Client: The residue that catches the eye at this site is an arginine, one of several crowded along a helix of the target, the bacterial small ribosomal subunit protein bS20.

The target sequence is: MPRLPSSKKRLRQSEKRRLRNQAVKSRMRTFIKKARLAIESENEDEARNQLRLAYSEIDVAARKGVIHKNQADRRKSRLARLFNKKFKKPGEETQEKT

The starting binder, an 88-residue miniprotein, is: QRRLMRRIHREKNVLATLIDEEDEDEEASDRIDDVVGDLDEGDVIEKLEDIMKKALKGRSRRIRRRFLRAFRRLLRAIDDYQRAMRNQ

Co-folded model of the target and the binder:
């Protein structure tokens, strides 16, 4: 008696999707880490560039449904706050409400 | 199922936001995001309890109460989700 091939196919397809989602999250985390390190390095131009790249990867992860929109918004807000605390002069800060 | 998952993310965001207001290194809220994002892995409740134990250390009584209130709501949402998944 043949088994249900659709069940094995579905399991294999679910595993592939999980691995793709894991890869997307890993890439996002890598860019967030790079942005944090660049901000700590006191090189504003590099920090700004890495912040832009991290935002892009966070948005990709959210668009693909790998992370929730709330998480994406919070991660971007935290990076912006860190950047502004390090490089913005008093009175030039733009405060984001979350 | 979608309603239960939506509730989990709502309560997770409440807790993570409260922690971010008090915690400059943001390690606890990042870990909470990761653990809630992988609910199918084991030890979710235990991992969250470990994170909260560290996050509560050294906090005032008022802040600890706020964190714990939000944490209990998150745990209840996760428990409801896990019960629903077992009953399918």
């Amino acid at each position: 008696m043949p088994r249900l091939p659709s069940s094995k196919k579905r399991l294999r397809q679910s595993e592939k999707r999980r691995l793709r989602n894991q890869a997307v999250k890993s890439r996002m985390r890598t860019f967030i880490k790079k942005a944090r390190l660049a901000i700590e390095s006191e090189n504003e131009d590099e920090a700004r560039n890495q912040l832009r790249l991290a935002y892009s990867e966070i948005d990709v992860a959210a668009r693909k449904g790998v992370i929730h929109k709330n998480q994406a918004d919070r991660r971007k807000s935290r990076l912006a706050r860190l950047f502004n605390k390090k490089f913005k002069k008093p009175g030039e800060e733009t405060q984001e409400k979350t | 199922q979608r309603r239960l998952m939506r509730r989990i993310h709502r309560e997770k965001n409440v807790l993570a936001t409260l922690i971010d207001e008090e915690d400059e290194d943001e390690e606890a809220s990042d870990r909470i995001d990761d653990v809630v994002g992988d609910l199918d892995e084991g030890d979710v409740i235990e991992k969250l309890e470990d994170i909260m134990k560290k996050a509560l250390k050294g906090r005032s009584r008022r802040i600890r109460r706020r964190f714990l209130r939000a944490f209990r709501r998150l745990l209840r949402a996760i428990d409801d989700y896990q019960r629903a998944m077992r009953n399918q």

What are your answers based on?

Consultant: The structures are computer models, and every effect on binding is predicted from them rather than measured. Each round is compared with the best design so far, the incumbent.

Client: What does E26Q, in a binder loop, do?

Consultant: It is predicted to be neutral, so the starting design stays. Neither version has a reliable placement on the target, leaving no contacts to interpret.

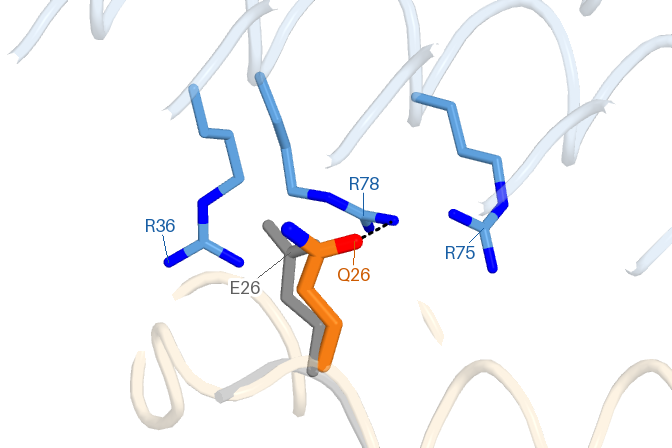
E26Q near target R36, R75 and R78, with the old binder overlaid on the new pose, the old side chain gray, the new orange and target residues blue. The close-ups each come from a single predicted structure, whose polar contacts are dashed; the discussion ignores those that don't recur across predictions.

Client: And E26Q/D34Q/D38Y?

Consultant: That ranks lower and is dropped. It removes acids from the binder's second helix and loops, which may suit this basic target poorly, but the placement remains too uncertain to tell.

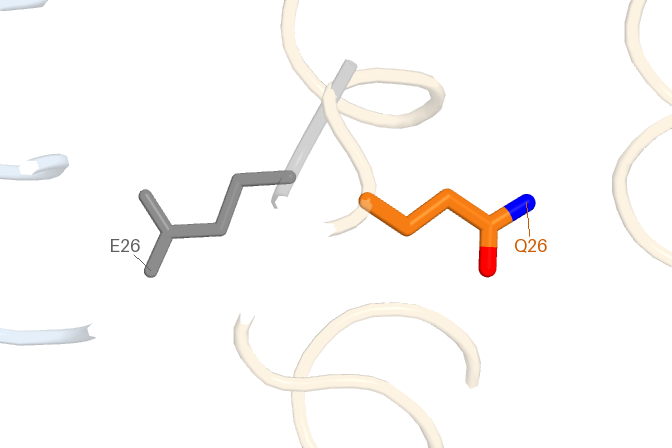
E26Q with the old binder overlaid on the new pose and no target residue close enough to draw.

Client: What about R6E/N13D/I32L?

Consultant: It ranks higher and becomes the incumbent. A credible pose emerges: on the binder's first helix, E6 hydrogen-bonds to and rests against target H68, while D13 lies against target N70 and forms a salt bridge with R74. L32, in the second helix, makes no lasting contact. Added negative charge plausibly helps, though the three changes share the credit.

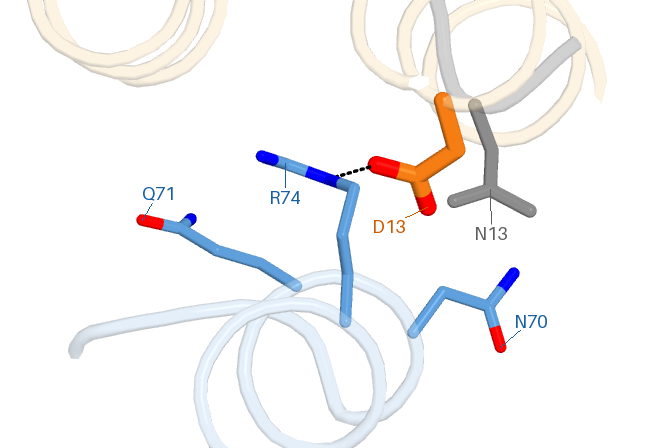
N13D with target N70, Q71 and R74.

Client: How does A16M fare?

Consultant: The modelled interaction gets weaker, so alanine stays. A16, on the first helix, sits against target R74, and with methionine the pose becomes uncertain. There is probably too little room for the longer side chain.

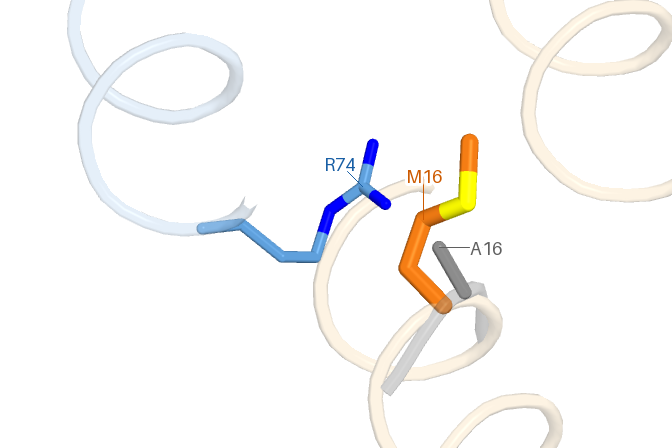
A16M beside target R74, with the variant overlaid on the earlier pose.

Client: And K12N, on the same helix?

Consultant: This is predicted to be beneficial and is kept. The lysine holds a positive charge close to target R74, whereas asparagine makes no persistent contact. The likely gain is relief from repulsion.

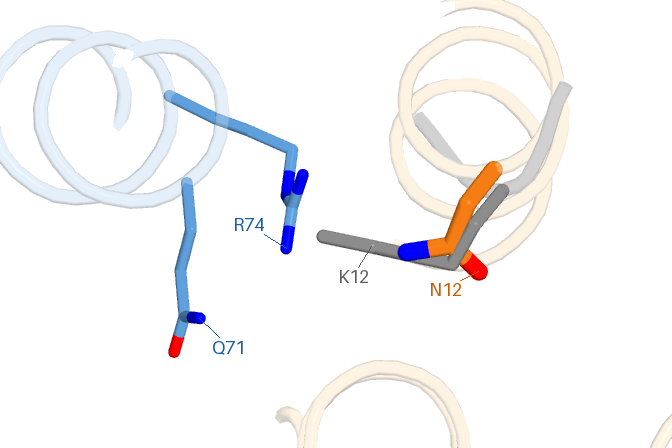
K12N with target Q71 and R74.

Client: What happens with D20Q/E24D/D33S?

Consultant: It ranks far lower and is rejected. D20, on the first helix, pairs with target R74 and R78, and the backbone of loop residue E24 hydrogen-bonds to target R36 and R78. D33, on the second helix, pairs with target R74 and R75 and touches Q71. The variant has no dependable pose, perhaps because two acids facing the arginines disappear together.

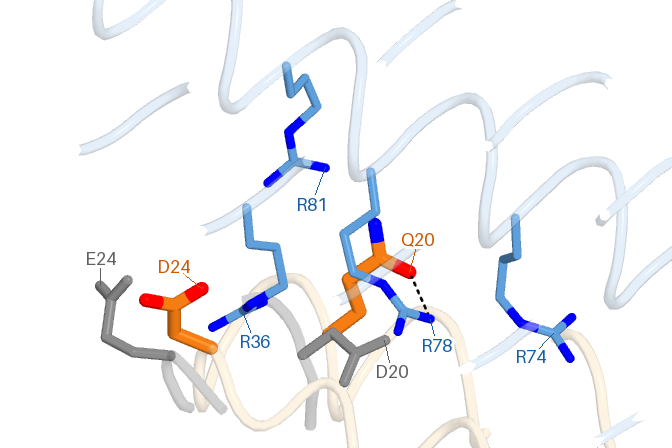
D20Q and E24D with target R36, R74, R78 and R81.

Client: What about E24Q?

Consultant: The ranking holds about level, and E24 stays. The backbone still bonds to target R78, though its bond to R36 goes, as does binder D20's backbone bond to R78. A position working through its backbone may have little need for charge.

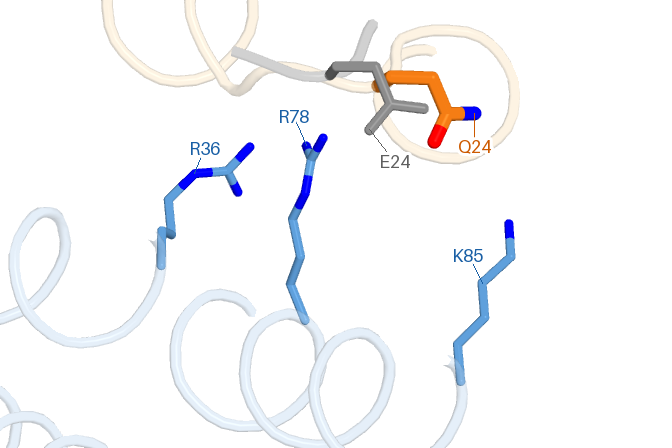
E24Q with target R36, R78 and K85.

Client: And T17S, on the first helix?

Consultant: It is predicted to be neutral and is not kept. Threonine and serine both merely graze target R74. Binder D20's backbone bond to target R78 drops out, at no evident cost.

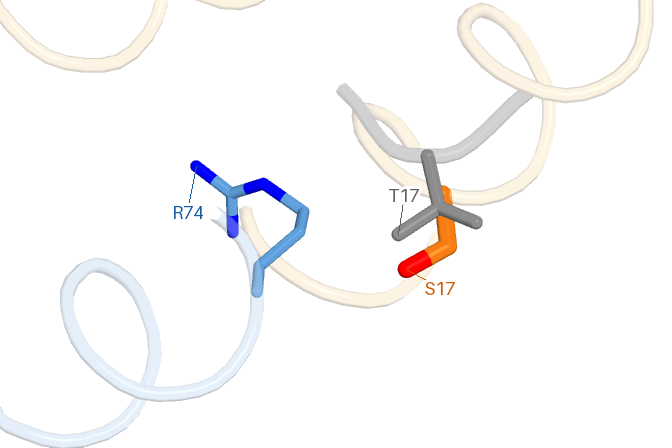
T17S beside target R74.

Client: How about E6P/D34W?

Consultant: The pair is predicted to be strongly deleterious, so the incumbent stands. The model can no longer place the binder reliably. Proline cannot make E6's side-chain hydrogen bond to target H68 and may distort the helix, while tryptophan cannot replace D34's salt bridges to target K25 and R29. Either could be responsible.

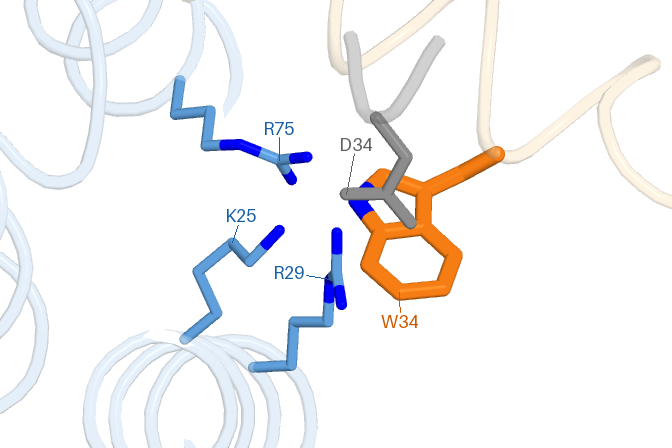
D34W near target K25, R29 and R75, with the variant overlaid on the earlier pose.

Client: What does T17R do?

Consultant: The modelled interaction gets stronger, giving a new incumbent. Where threonine only brushes target R74, arginine lies against it, although its charge comes near target R81. The longer side chain apparently adds enough contact to outweigh the repulsion.

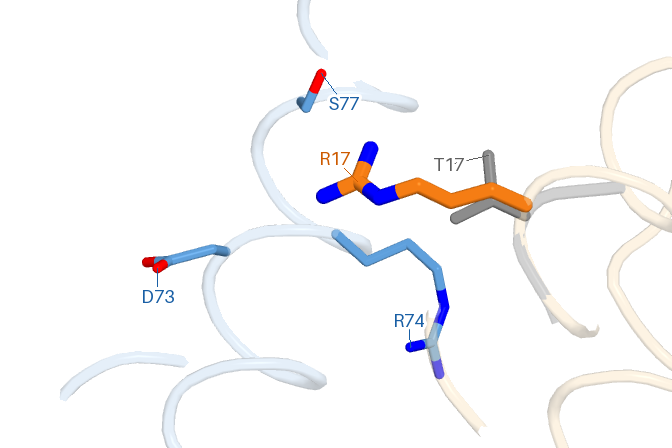
T17R with target D73, R74 and S77.

Client: And D20E/D25N/D33N?

Consultant: This ranks far lower and is discarded. E20 forms salt bridges with target R74 and R78 but loses aspartate's backbone bond to R78. N25 gives up the loop's faint contact with target R36 and R78, and N33 trades a salt bridge to R74 for a hydrogen bond. Binder E6, D13 and R17 also lose contacts with target H68, N70 and R74, respectively. Both variants that neutralize D33 fare badly, which suggests its charge matters, though neither isolates it.

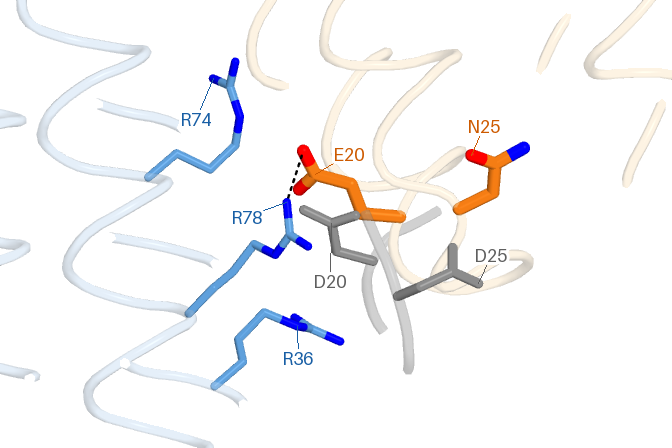
D20E and D25N with target R36, R74 and R78.

Client: What about D25S?

Consultant: The prediction is essentially unchanged, so D25 stays. Serine makes no stable contact, but the aspartate only skims target R36 and R78, so there seems little to lose.

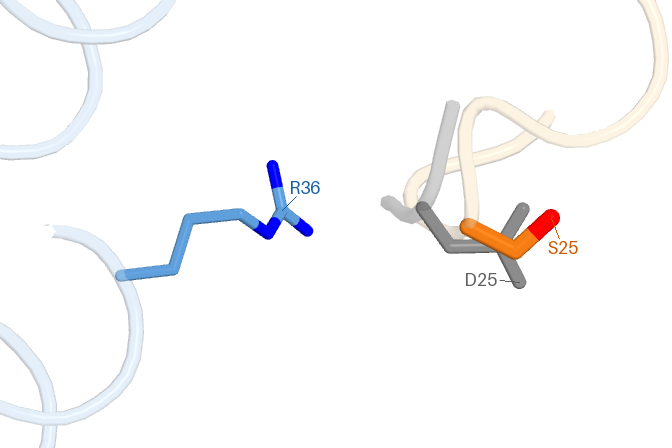
D25S beside target R36.

Client: And E24P, next door?

Consultant: It ranks about the same and is not adopted. The backbone bond to target R78 survives, while the one to R36 goes. As with glutamine, this side chain appears dispensable in the current pose.

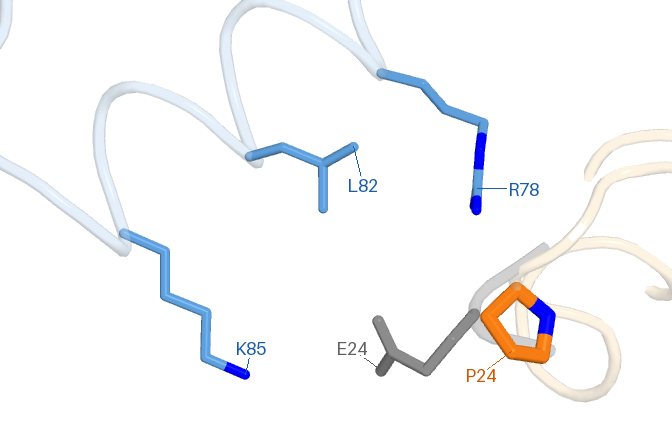
E24P with target R78, L82 and K85.

Client: How does E6K/D20L do?

Consultant: The modelled interaction gets much weaker, and both are dropped. K6 loses the hydrogen bond to target H68 and adds positive charge opposite a basic protein. L20 lies against target R74 and R78, but backbone bonds from binder positions 20, 23 and 24 to R78 vanish, along with E24's to R36. The damage cannot be assigned to one change.

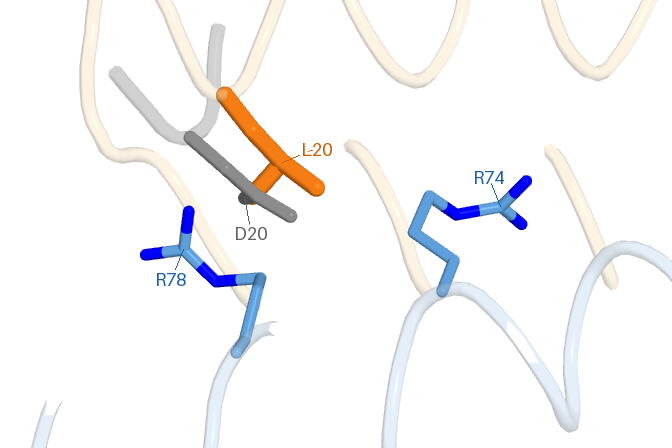
D20L with target R74 and R78.

Client: What about G37N/G42P?

Consultant: The pair ranks higher and is carried forward. Neither glycine has a regular partner on the target. N37, in the second helix, now hydrogen-bonds to target Q71, while P42 makes no lasting contact but may stiffen its loop. The new bond is the visible explanation, although its contribution is not isolated.

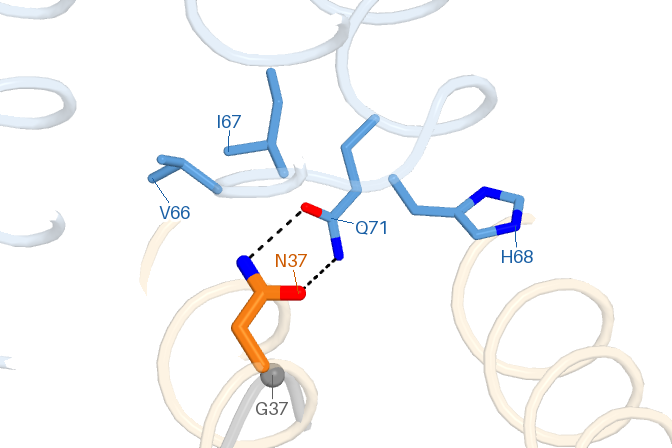
G37N with target V66, I67, H68 and Q71.

Client: And E24F/D34E?

Consultant: That is predicted to be deleterious, so the incumbent remains. F24 loses glutamate's slight contact with target R36, E34 retains the salt bridges to target K25 and R29, and binder R17 comes away from target R74. These modest differences do not clearly explain the drop.

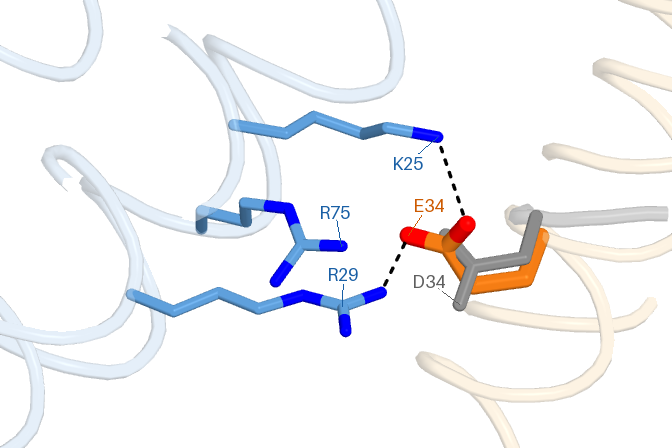
D34E with target K25, R29 and R75.

Client: What happens with D20Y/D25S/E26G?

Consultant: It ranks higher and takes over as incumbent. The pose shifts. Y20 replaces a salt bridge to target R78 with close contact against R78 and R81, a natural role for an aromatic ring among arginines. S25's backbone bonds to target R36, while G26 gives up glutamate's salt bridges to R36 and R78.

Elsewhere, binder E27 gains a salt bridge to target R36 and S29 settles against R78. On the cost side, binder R17's charge nears target R74, and D13, A16 and D30 lose contacts with target N70, R74 and R75, respectively. Since D25S alone is neutral, the gain probably involves the other changes or the combination.

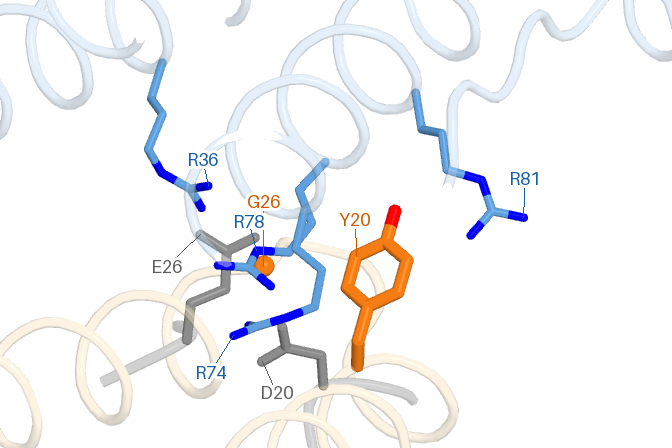
D20Y and E26G with target R36, R74, R78 and R81.

Client: And S25Y?

Consultant: It ranks far lower, so serine stays. The backbone bond to target R36 disappears and the pose moves again. Binder D13, A16 and D30 recover their earlier contacts, but E27 and D30 lose salt bridges to target R36, and S29 leaves R78. The bulky ring probably does not fit this loop arrangement.

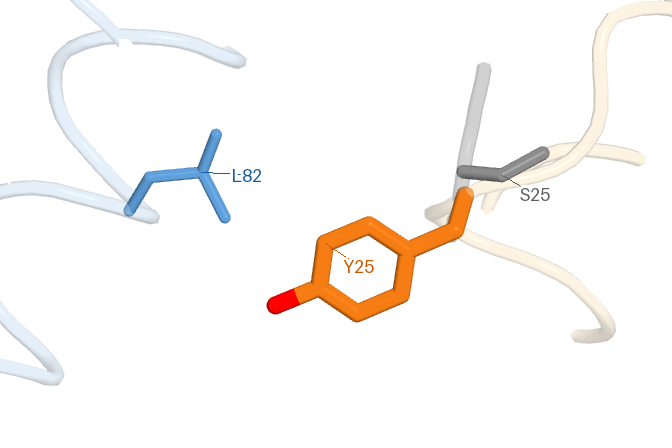
S25Y near target L82, with the old binder overlaid on the new pose.

Client: Which design comes out best overall?

Consultant: The one carrying R6E/K12N/N13D/T17R/D20Y/D25S/E26G/I32L/G37N/G42P. It ranks far above the start and has a confidently predicted interface, though whether it really binds is unknown.

Its sequence is: QRRLMERIHRENDVLARLIYEEDESGEASDRLDDVVNDLDEPDVIEKLEDIMKKALKGRSRRIRRRFLRAFRRLLRAIDDYQRAMRNQ

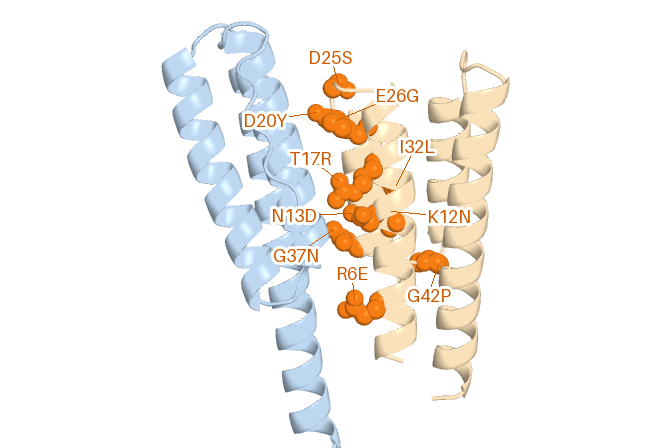
The final complex, with the target pale blue, the binder pale orange and side chains that differ from the start as orange spheres.

Client: So what does this target want from a binder?

Consultant: The predictions favor acids facing its basic residues. Binder D13 and D33 pair with target R74, D30 and D33 with R78, E27 and D30 with R36, D34 with R75, D38 with K25 and E24 with K85. Polar side chains add hydrogen bonds, from binder E6 to target H68, S29 to R78 and N37 to Q71.

They also favor side chains that lie against the arginines, with binder R17 on target R74 and Y20 on R78 and R81. Binder position 16 does better small, and position 12 does better as neutral asparagine than as lysine. In the loop, small S25 and G26 accompany the best pose.

They argue against bulk at binder positions 16 and 25 and, less certainly because those changes come in groups, against removing the acids at 6, 33 and 34.